# Fitting a nanobody to an acidic surface

An acidic surface poses a chemical problem: its carboxylates are well hydrated, and a binder that covers them must replace that water with polar partners while also matching the nonpolar groups nearby. Our target, the Halobacterial output domain-containing protein from Natronosalvus, presents such a surface to a nanobody.

Target sequence: MGSHYRPVDGESPTLAVVQAVATAAGRQPEDLEPLYDSIDGGALDGVLEGGGDVRVRFEFAGFDVDVTLEEVRLTERA

Starting nanobody: QVQLVESGGGLVQAGGSLRLSCAASESSFRIYEMGWFRQAPGPEREFVATIIWSSGRTYYRNSVKGRFTISRDNAKNTVYLQMNNMKPEDTAVYYCAAIIRSARSPNALSLYWGQGTQVTVSS

This is the structural model for those sequences.
């Protein structure tokens, strides 16, 4: 099981996730699968920007995604 | 395919200002987020600034806060980056970036890049 992580430096959580997944998958941005069906980027951004020590986890593009305001962590699903 | 057309790059003296523009070929309702990354020799592309298309919420790399301002014109599908008090460290190729919703699945987001425009800050 492979793990990847990417520190966040001020970018939106949505951008951080899309960028991290594209890099980890070795794919062009146009070829990415849809970002999860039940949560759009606005909801993700809003939850994390709402304060506190919030961590959001979901599945996207064959990865388990674990995101905070400080980092994105990806684990390949087996 | 989404096309992003950058303009406004060039040569500027340290302390000067430059304004970048990037127009997207997609309609505003499909644009989720637009902005800029930059790439100097050596390091990978680094995030600079983005704006959420619907809300106008802005995000900035910490090192450019207070010097750079991102804005948008929804009618023209265009994002702008005003770069003030420029430093030699800002020298890079600046790439327009856009997160675009799929026409078939509005929750599907993909990241697209422009071809880049050179910005050079001389001392």
């Amino acid at each position: 099981m492979g793990s990847h992580y990417r520190p966040v430096d001020g970018e939106s959580p949505t951008l951080a996730v899309v960028q991290a997944v594209a890099t980890a998958a070795g794919r062009q941005p146009e070829d990415l699968e849809p970002l999860y069906d039940s949560i759009d980027g606005g909801a993700l951004d809003g939850v994390l920007e709402g304060g506190g020590d919030v961590r959001v986890r979901f599945e996207f593009a064959g990865f388990d995604v674990d995101v905070t305001l400080e980092e994105v962590r990806l684990t390949e699903r087996a | 395919q989404v096309q992003l057309v950058e303009s406004g790059g060039g040569l500027v003296q340290a302390g000067g200002s430059l304004r970048l523009s990037c127009a997207a070929s997609e309609s505003s309702f499909r644009i989720y987020e637009m902005g800029w990354f930059r790439q100097a020799p050596g390091p990978e592309r680094e995030f600079v600034a983005t704006i959420i298309w619907s809300s106008g919420r802005t995000y900035y790399r910490n090192s450019v806060k207070g010097r750079f301002t991102i804005s948008r014109d929804n009618a023209k599908n265009t994002v702008y980056l005003q770069m003030n008090n420029m430093k030699p460290e800002d020298t890079a190729v600046y790439y327009c970036a856009a997160i675009i919703r799929s026409a078939r699945s509005p929750n599907a987001l993909s990241l697209y890049w422009g071809q880049g425009t050179q910005v050079t800050v001389s001392s």

All structures and binding changes here are computed, not measured in the lab. Numbering runs sequentially along each chain, not by an antibody scheme. Each step mutates the parent, meaning the best design so far.

## Contacts of the three binding loops

Step 1 is Y32F/R57A/S110N. In CDR1, Y32 rests against target T14, G41 and G42, hydrogen bonding to both glycine backbones and to target D45. In CDR2, R57 forms a salt bridge with target E49, and in CDR3, S110 grazes target P29, E30 and L32. Predicted affinity falls sharply. No reliable complex emerges, possibly because two polar anchors disappear together.

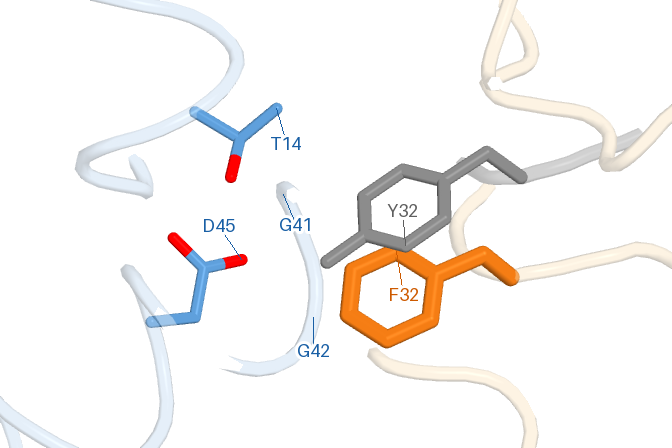
Y32F near target T14, G41, G42 and D45, with the old side chain gray, the new one orange and target residues blue. Each close-up shows one of several predicted models, with close polar atoms joined by dashes; the description keeps to bonds found in a majority of the models.

Step 2, Y59P/I99Q/L109Y, changes Y59 in CDR2, which lies along target E11, S12 and P13, and two CDR3 residues, I99 against target L15 and L109 against target L35. The variant is predicted to be a much weaker binder than the parent. Its placement is uncertain, but proline removes a broad ring and may distort the backbone.

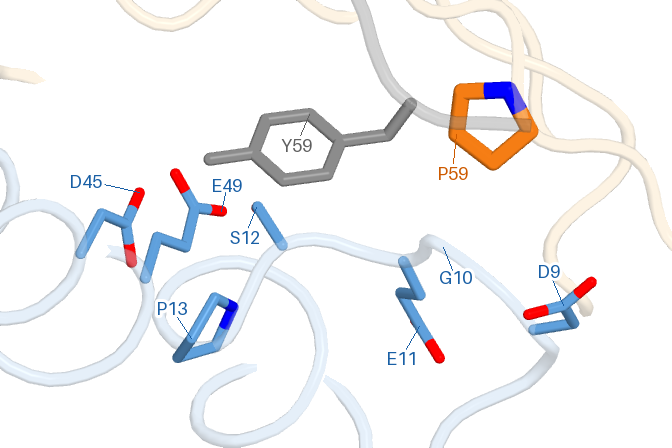
Y59P near target E11, S12 and P13.

Step 3, Y32F/L111A, removes the Y32 hydroxyl near target D45 and shortens a CDR3 leucine touching target L15, Q19 and P29. Modelling suggests far looser binding. With no dependable complex, lost hydrogen bonding and lost nonpolar contact are both plausible causes.

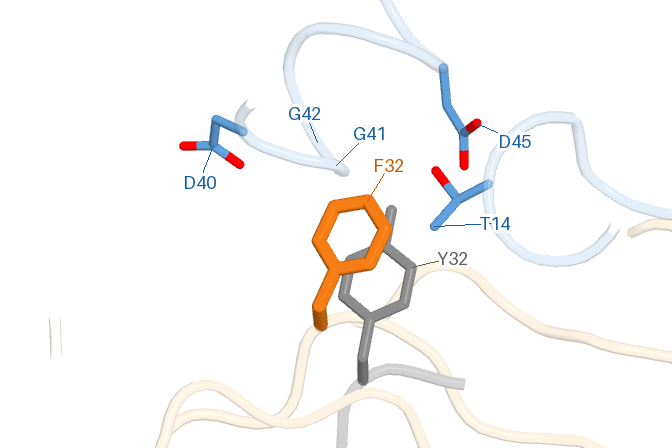
Y32F near target T14, D40, G41, G42 and D45.

Step 4, R57Q/Y59P, replaces the arginine paired with target E49 and the tyrosine along target E11 to P13. Computed affinity drops steeply. The binder finds no clear position, perhaps because glutamine lacks the charge and proline the aromatic surface.

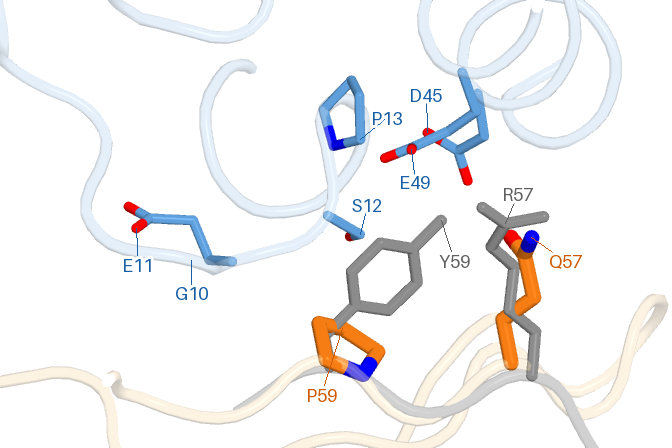
R57Q/Y59P laid onto the parent's pose, near target E11, S12, P13 and E49.

Step 5, Y59F/S110V, removes the hydroxyl from that same tyrosine and puts a branched side chain where serine skims target P29, E30 and L32. This variant is expected to bind far more weakly than the parent. No trustworthy structure shows whether the hydroxyl is missed or valine fits poorly.

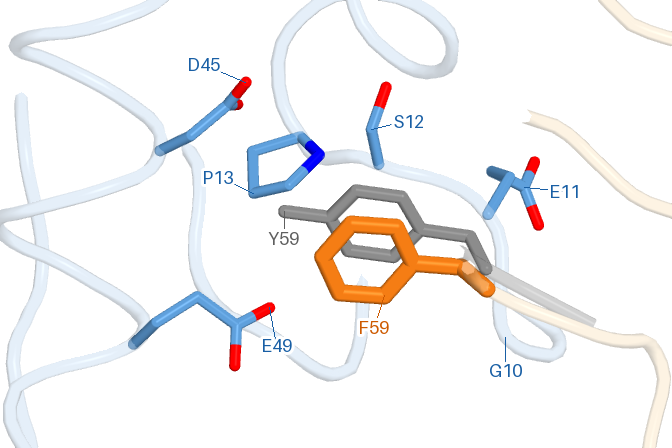
Y59F laid onto the parent's pose, near target E11, S12, P13 and E49.

## CDR3 and the patch around target P29

Step 6, still on the starting design, is S102N/S110G/L111F. S102 has no stable contact, S110 has only glancing ones, and L111 touches target L15, Q19 and P29. The modelled complex suggests tighter binding, and this variant becomes the parent.

F111 sits against target L15 and P29, while N102 and G110 make no lasting contact. Binder L109 gains a backbone hydrogen bond with target L35, and framework W113 bonds to target E30. Binder F47 loses contact with target D9, as does I99 with target L15. A larger ring beside a flexible glycine may help the loop settle, though no mutation is isolated.

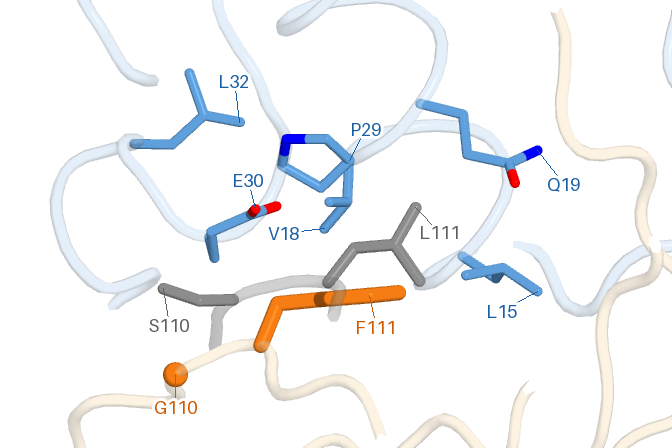
S110G/L111F near target L15, V18, Q19, P29 and E30.

Step 7, T50H/F111N, changes a CDR2 threonine that brushes target L15 and the ring against target L15 and P29. Predicted affinity decreases greatly. The geometry is unresolved, but asparagine probably suits this nonpolar patch poorly, and histidine may crowd it.

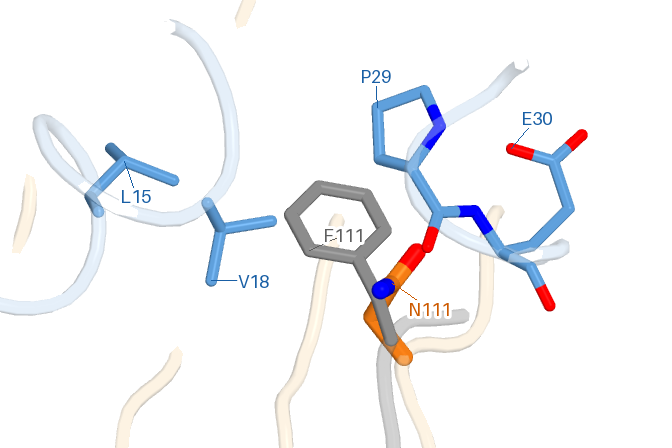
F111N laid onto the parent's pose, near target L15, V18, P29 and E30.

## The target loops around S12 and P34

Step 8 is E33D/Y59W. In CDR1, E33 hydrogen bonds to target S12 while lying near the like charge of target D45. Y59 touches target E11, S12, P13 and E49. The variant is a much weaker predicted binder than the parent, with no reliable placement. Aspartate may be too short for the bond, or tryptophan too bulky.

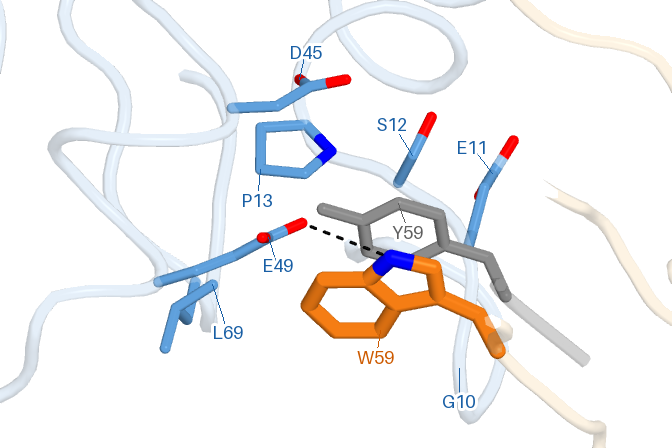
Y59W near target E11, S12, P13 and E49.

Step 9 is N107P/L109K in CDR3. N107 contacts target D37 and L109 contacts target L35, each also forming a backbone hydrogen bond there. The modelled complex points to tighter binding, so both mutations are carried forward.

P107 has no stable contact, and K109 only grazes target E30 and P34. Binder Y32 trades target G42 for Y36, A108 leaves target P34, and F111 leaves target L15. These contacts do not explain the gain. Proline may restrict the loop usefully, or lysine may complement the target's overall negative charge.

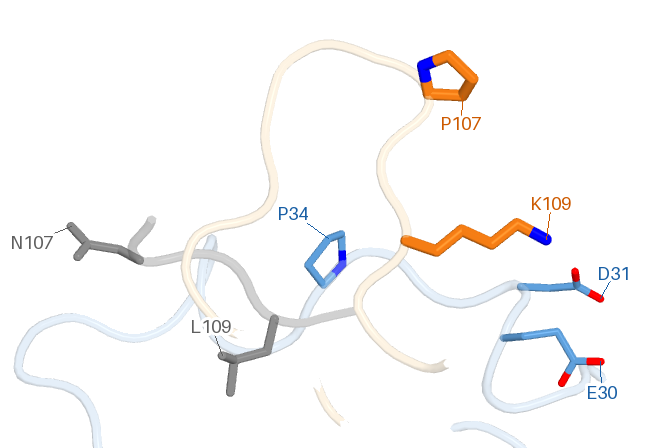
N107P/L109K near target E30, D31 and P34, with the old binder laid onto the new pose.

Step 10, R57P/Y59E, replaces two partners of target E49: R57 makes the salt bridge, and Y59 now adds a hydrogen bond. Computed affinity declines sharply. No convincing complex forms, plausibly because an acid now faces an acidic surface while a positive charge is lost.

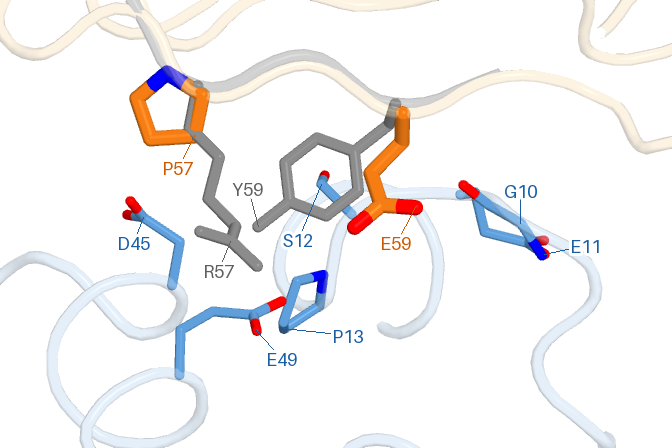
R57P/Y59E laid onto the parent's pose, near target E11, D45 and E49.

Step 11, I100G/S105P, alters two CDR3 residues without stable target contacts. The variant is predicted to be a stronger binder and becomes the parent. G100 just reaches target Y36, and P105 makes no lasting contact. Binder Y32 leaves target Y36 for G41 and G42, regaining its bond to the G41 backbone. The benefit may therefore be indirect, through loop shape.

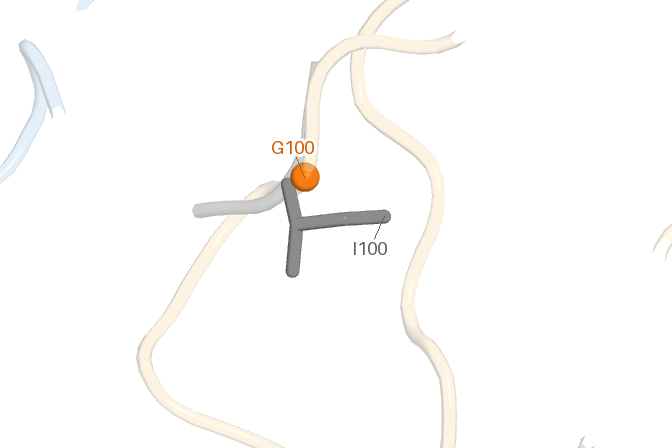
I100G, with no target residue close enough to be drawn.

## CDR1 and its interface partners

Step 12, E33D/F111M, shortens the glutamate bonded to target S12 and replaces the ring now against target V18, P29 and E30. Modelling suggests that binding loosens greatly. Without a dependable structure, we can only infer that the glutamate's reach or the ring's flat face is missed.

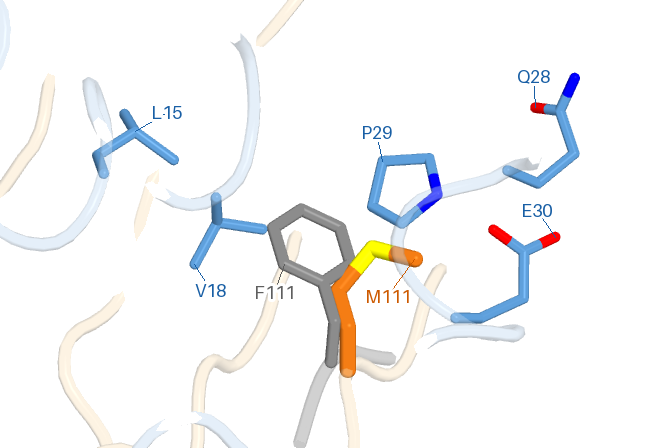
F111M laid onto the parent's pose, near target V18, P29 and E30.

Step 13, E33D/Y59R, pairs the same shortening with a change to Y59, which spans target G10 to P13 and bonds to target E49. Predicted affinity falls far below the parent's, and the placement is uncertain. Adding positive charge does not appear sufficient to offset the changes in shape.

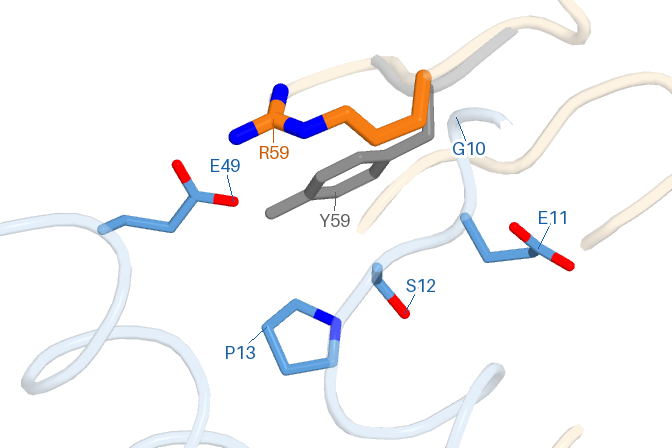
Y59R laid onto the parent's pose, near target G10 to P13 and E49.

Step 14, E33T/R57Y, replaces the partners of target S12 and E49. The variant is expected to be a far weaker binder than the parent. It docks differently, with T33 skimming target D40 and A43 and Y57 lacking a stable contact. The original polar pairs may help set the orientation.

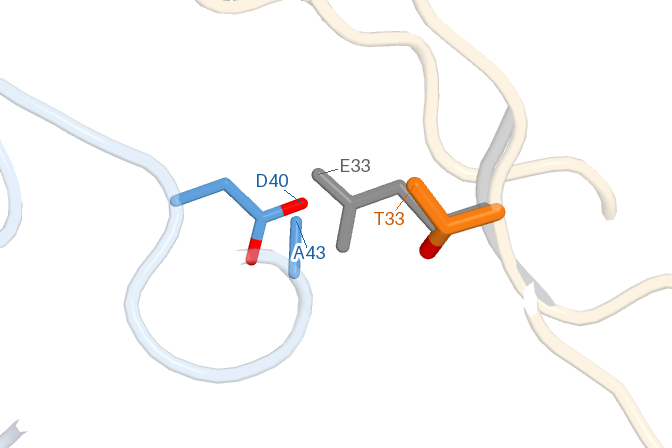
E33T near target D40 and A43, with the old binder laid onto the new pose.

Step 15 is Y32W/F111L. Y32 lies on target T14, G41 and G42 and bonds to target G41 and D45, while F111 covers target V18, P29 and E30. The modelled complex indicates much looser binding.

W32 touches target T14, Y36 and G42 without those hydrogen bonds, and L111 keeps only target P29, which binder W113 no longer contacts. A new backbone bond from G110 to target L32 apparently cannot compensate.

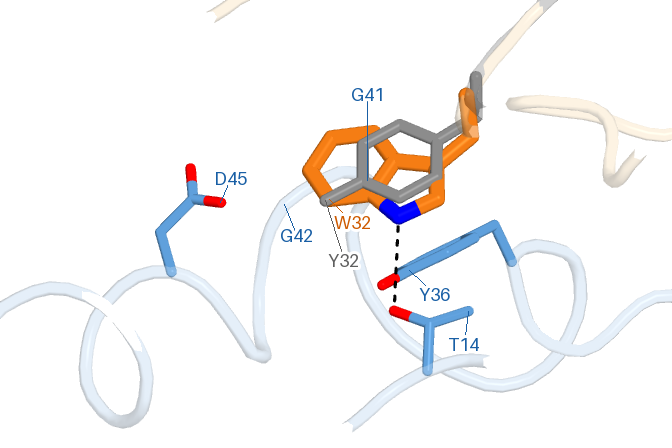
Y32W near target T14, Y36, G41, G42 and D45.

Step 16, Y32K/G110V, changes the same tyrosine and a glycine that brushes target P34. Computed affinity drops steeply. The binder sits differently, and neither new residue holds a contact. Lysine may be a poor substitute for a ring lying over glycines, or valine may strain CDR3.

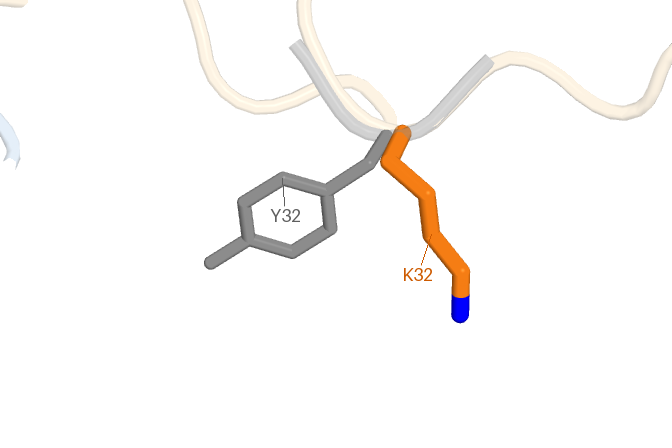
Y32K with the old binder laid onto the new pose and no target residue close enough to be drawn.

## The rim of the interface

Step 17, F29S/I52T/P106G, changes one residue in each CDR. F29 and P106 have no stable target contact, and I52 grazes target D45. The variant is predicted to bind more strongly than the parent and replaces it. None of the new residues holds a contact. Framework N62 gains contact with target D9, while Y32 loses its bond to target G41, which leaves the improvement unexplained.

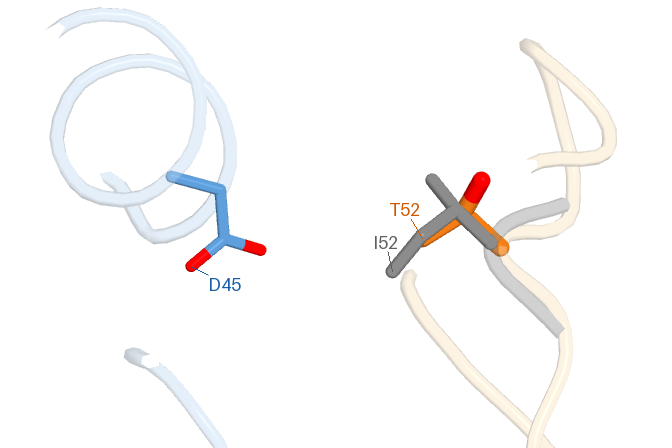
I52T near target D45.

## The whole interface

The best design combines steps 6, 9, 11 and 17, and its predicted binding is far better than that of the start.

Final nanobody: QVQLVESGGGLVQAGGSLRLSCAASESSSRIYEMGWFRQAPGPEREFVATITWSSGRTYYRNSVKGRFTISRDNAKNTVYLQMNNMKPEDTAVYYCAAIGRNARPGPAKGFYWGQGTQVTVSS

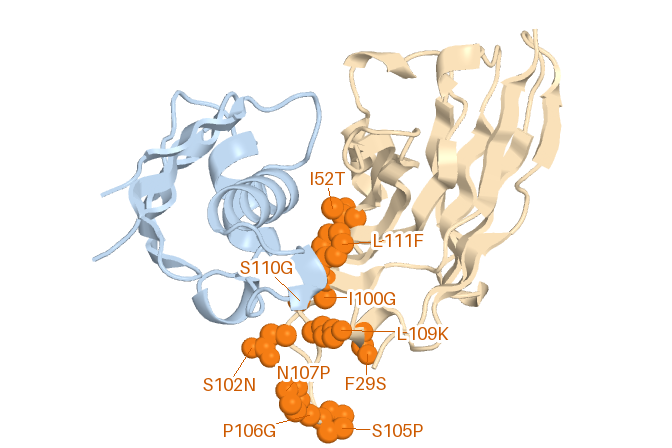
The final complex, with the target pale blue, the binder pale orange and side chains that differ from the start as orange spheres.

Because mutations always come in groups, preferences at single positions remain inferences. The predictions favor tyrosine at binder position 32, lying over target T14, G41 and G42 and bonding to D45, and at position 59, lying along target E11 and S12 and bonding to E49. They also favor glutamate at 33 to reach target S12, arginine at 57 to pair with target E49, and phenylalanine at 111 against target V18 and P29.

The framework carries part of the modelled interface through residues that no step tests. F37 and F47 cover target L15, R61 and N62 engage target D9, and W113 bonds to target E30.

The predictions disfavor variants that swap either tyrosine, even for another aromatic, shorten E33, remove the charge of R57, replace F111 with a nonaromatic residue or put valine at 110. They favor keeping the anchors and varying the loop residues around them, especially in CDR3, where glycine and proline recur among the retained mutations.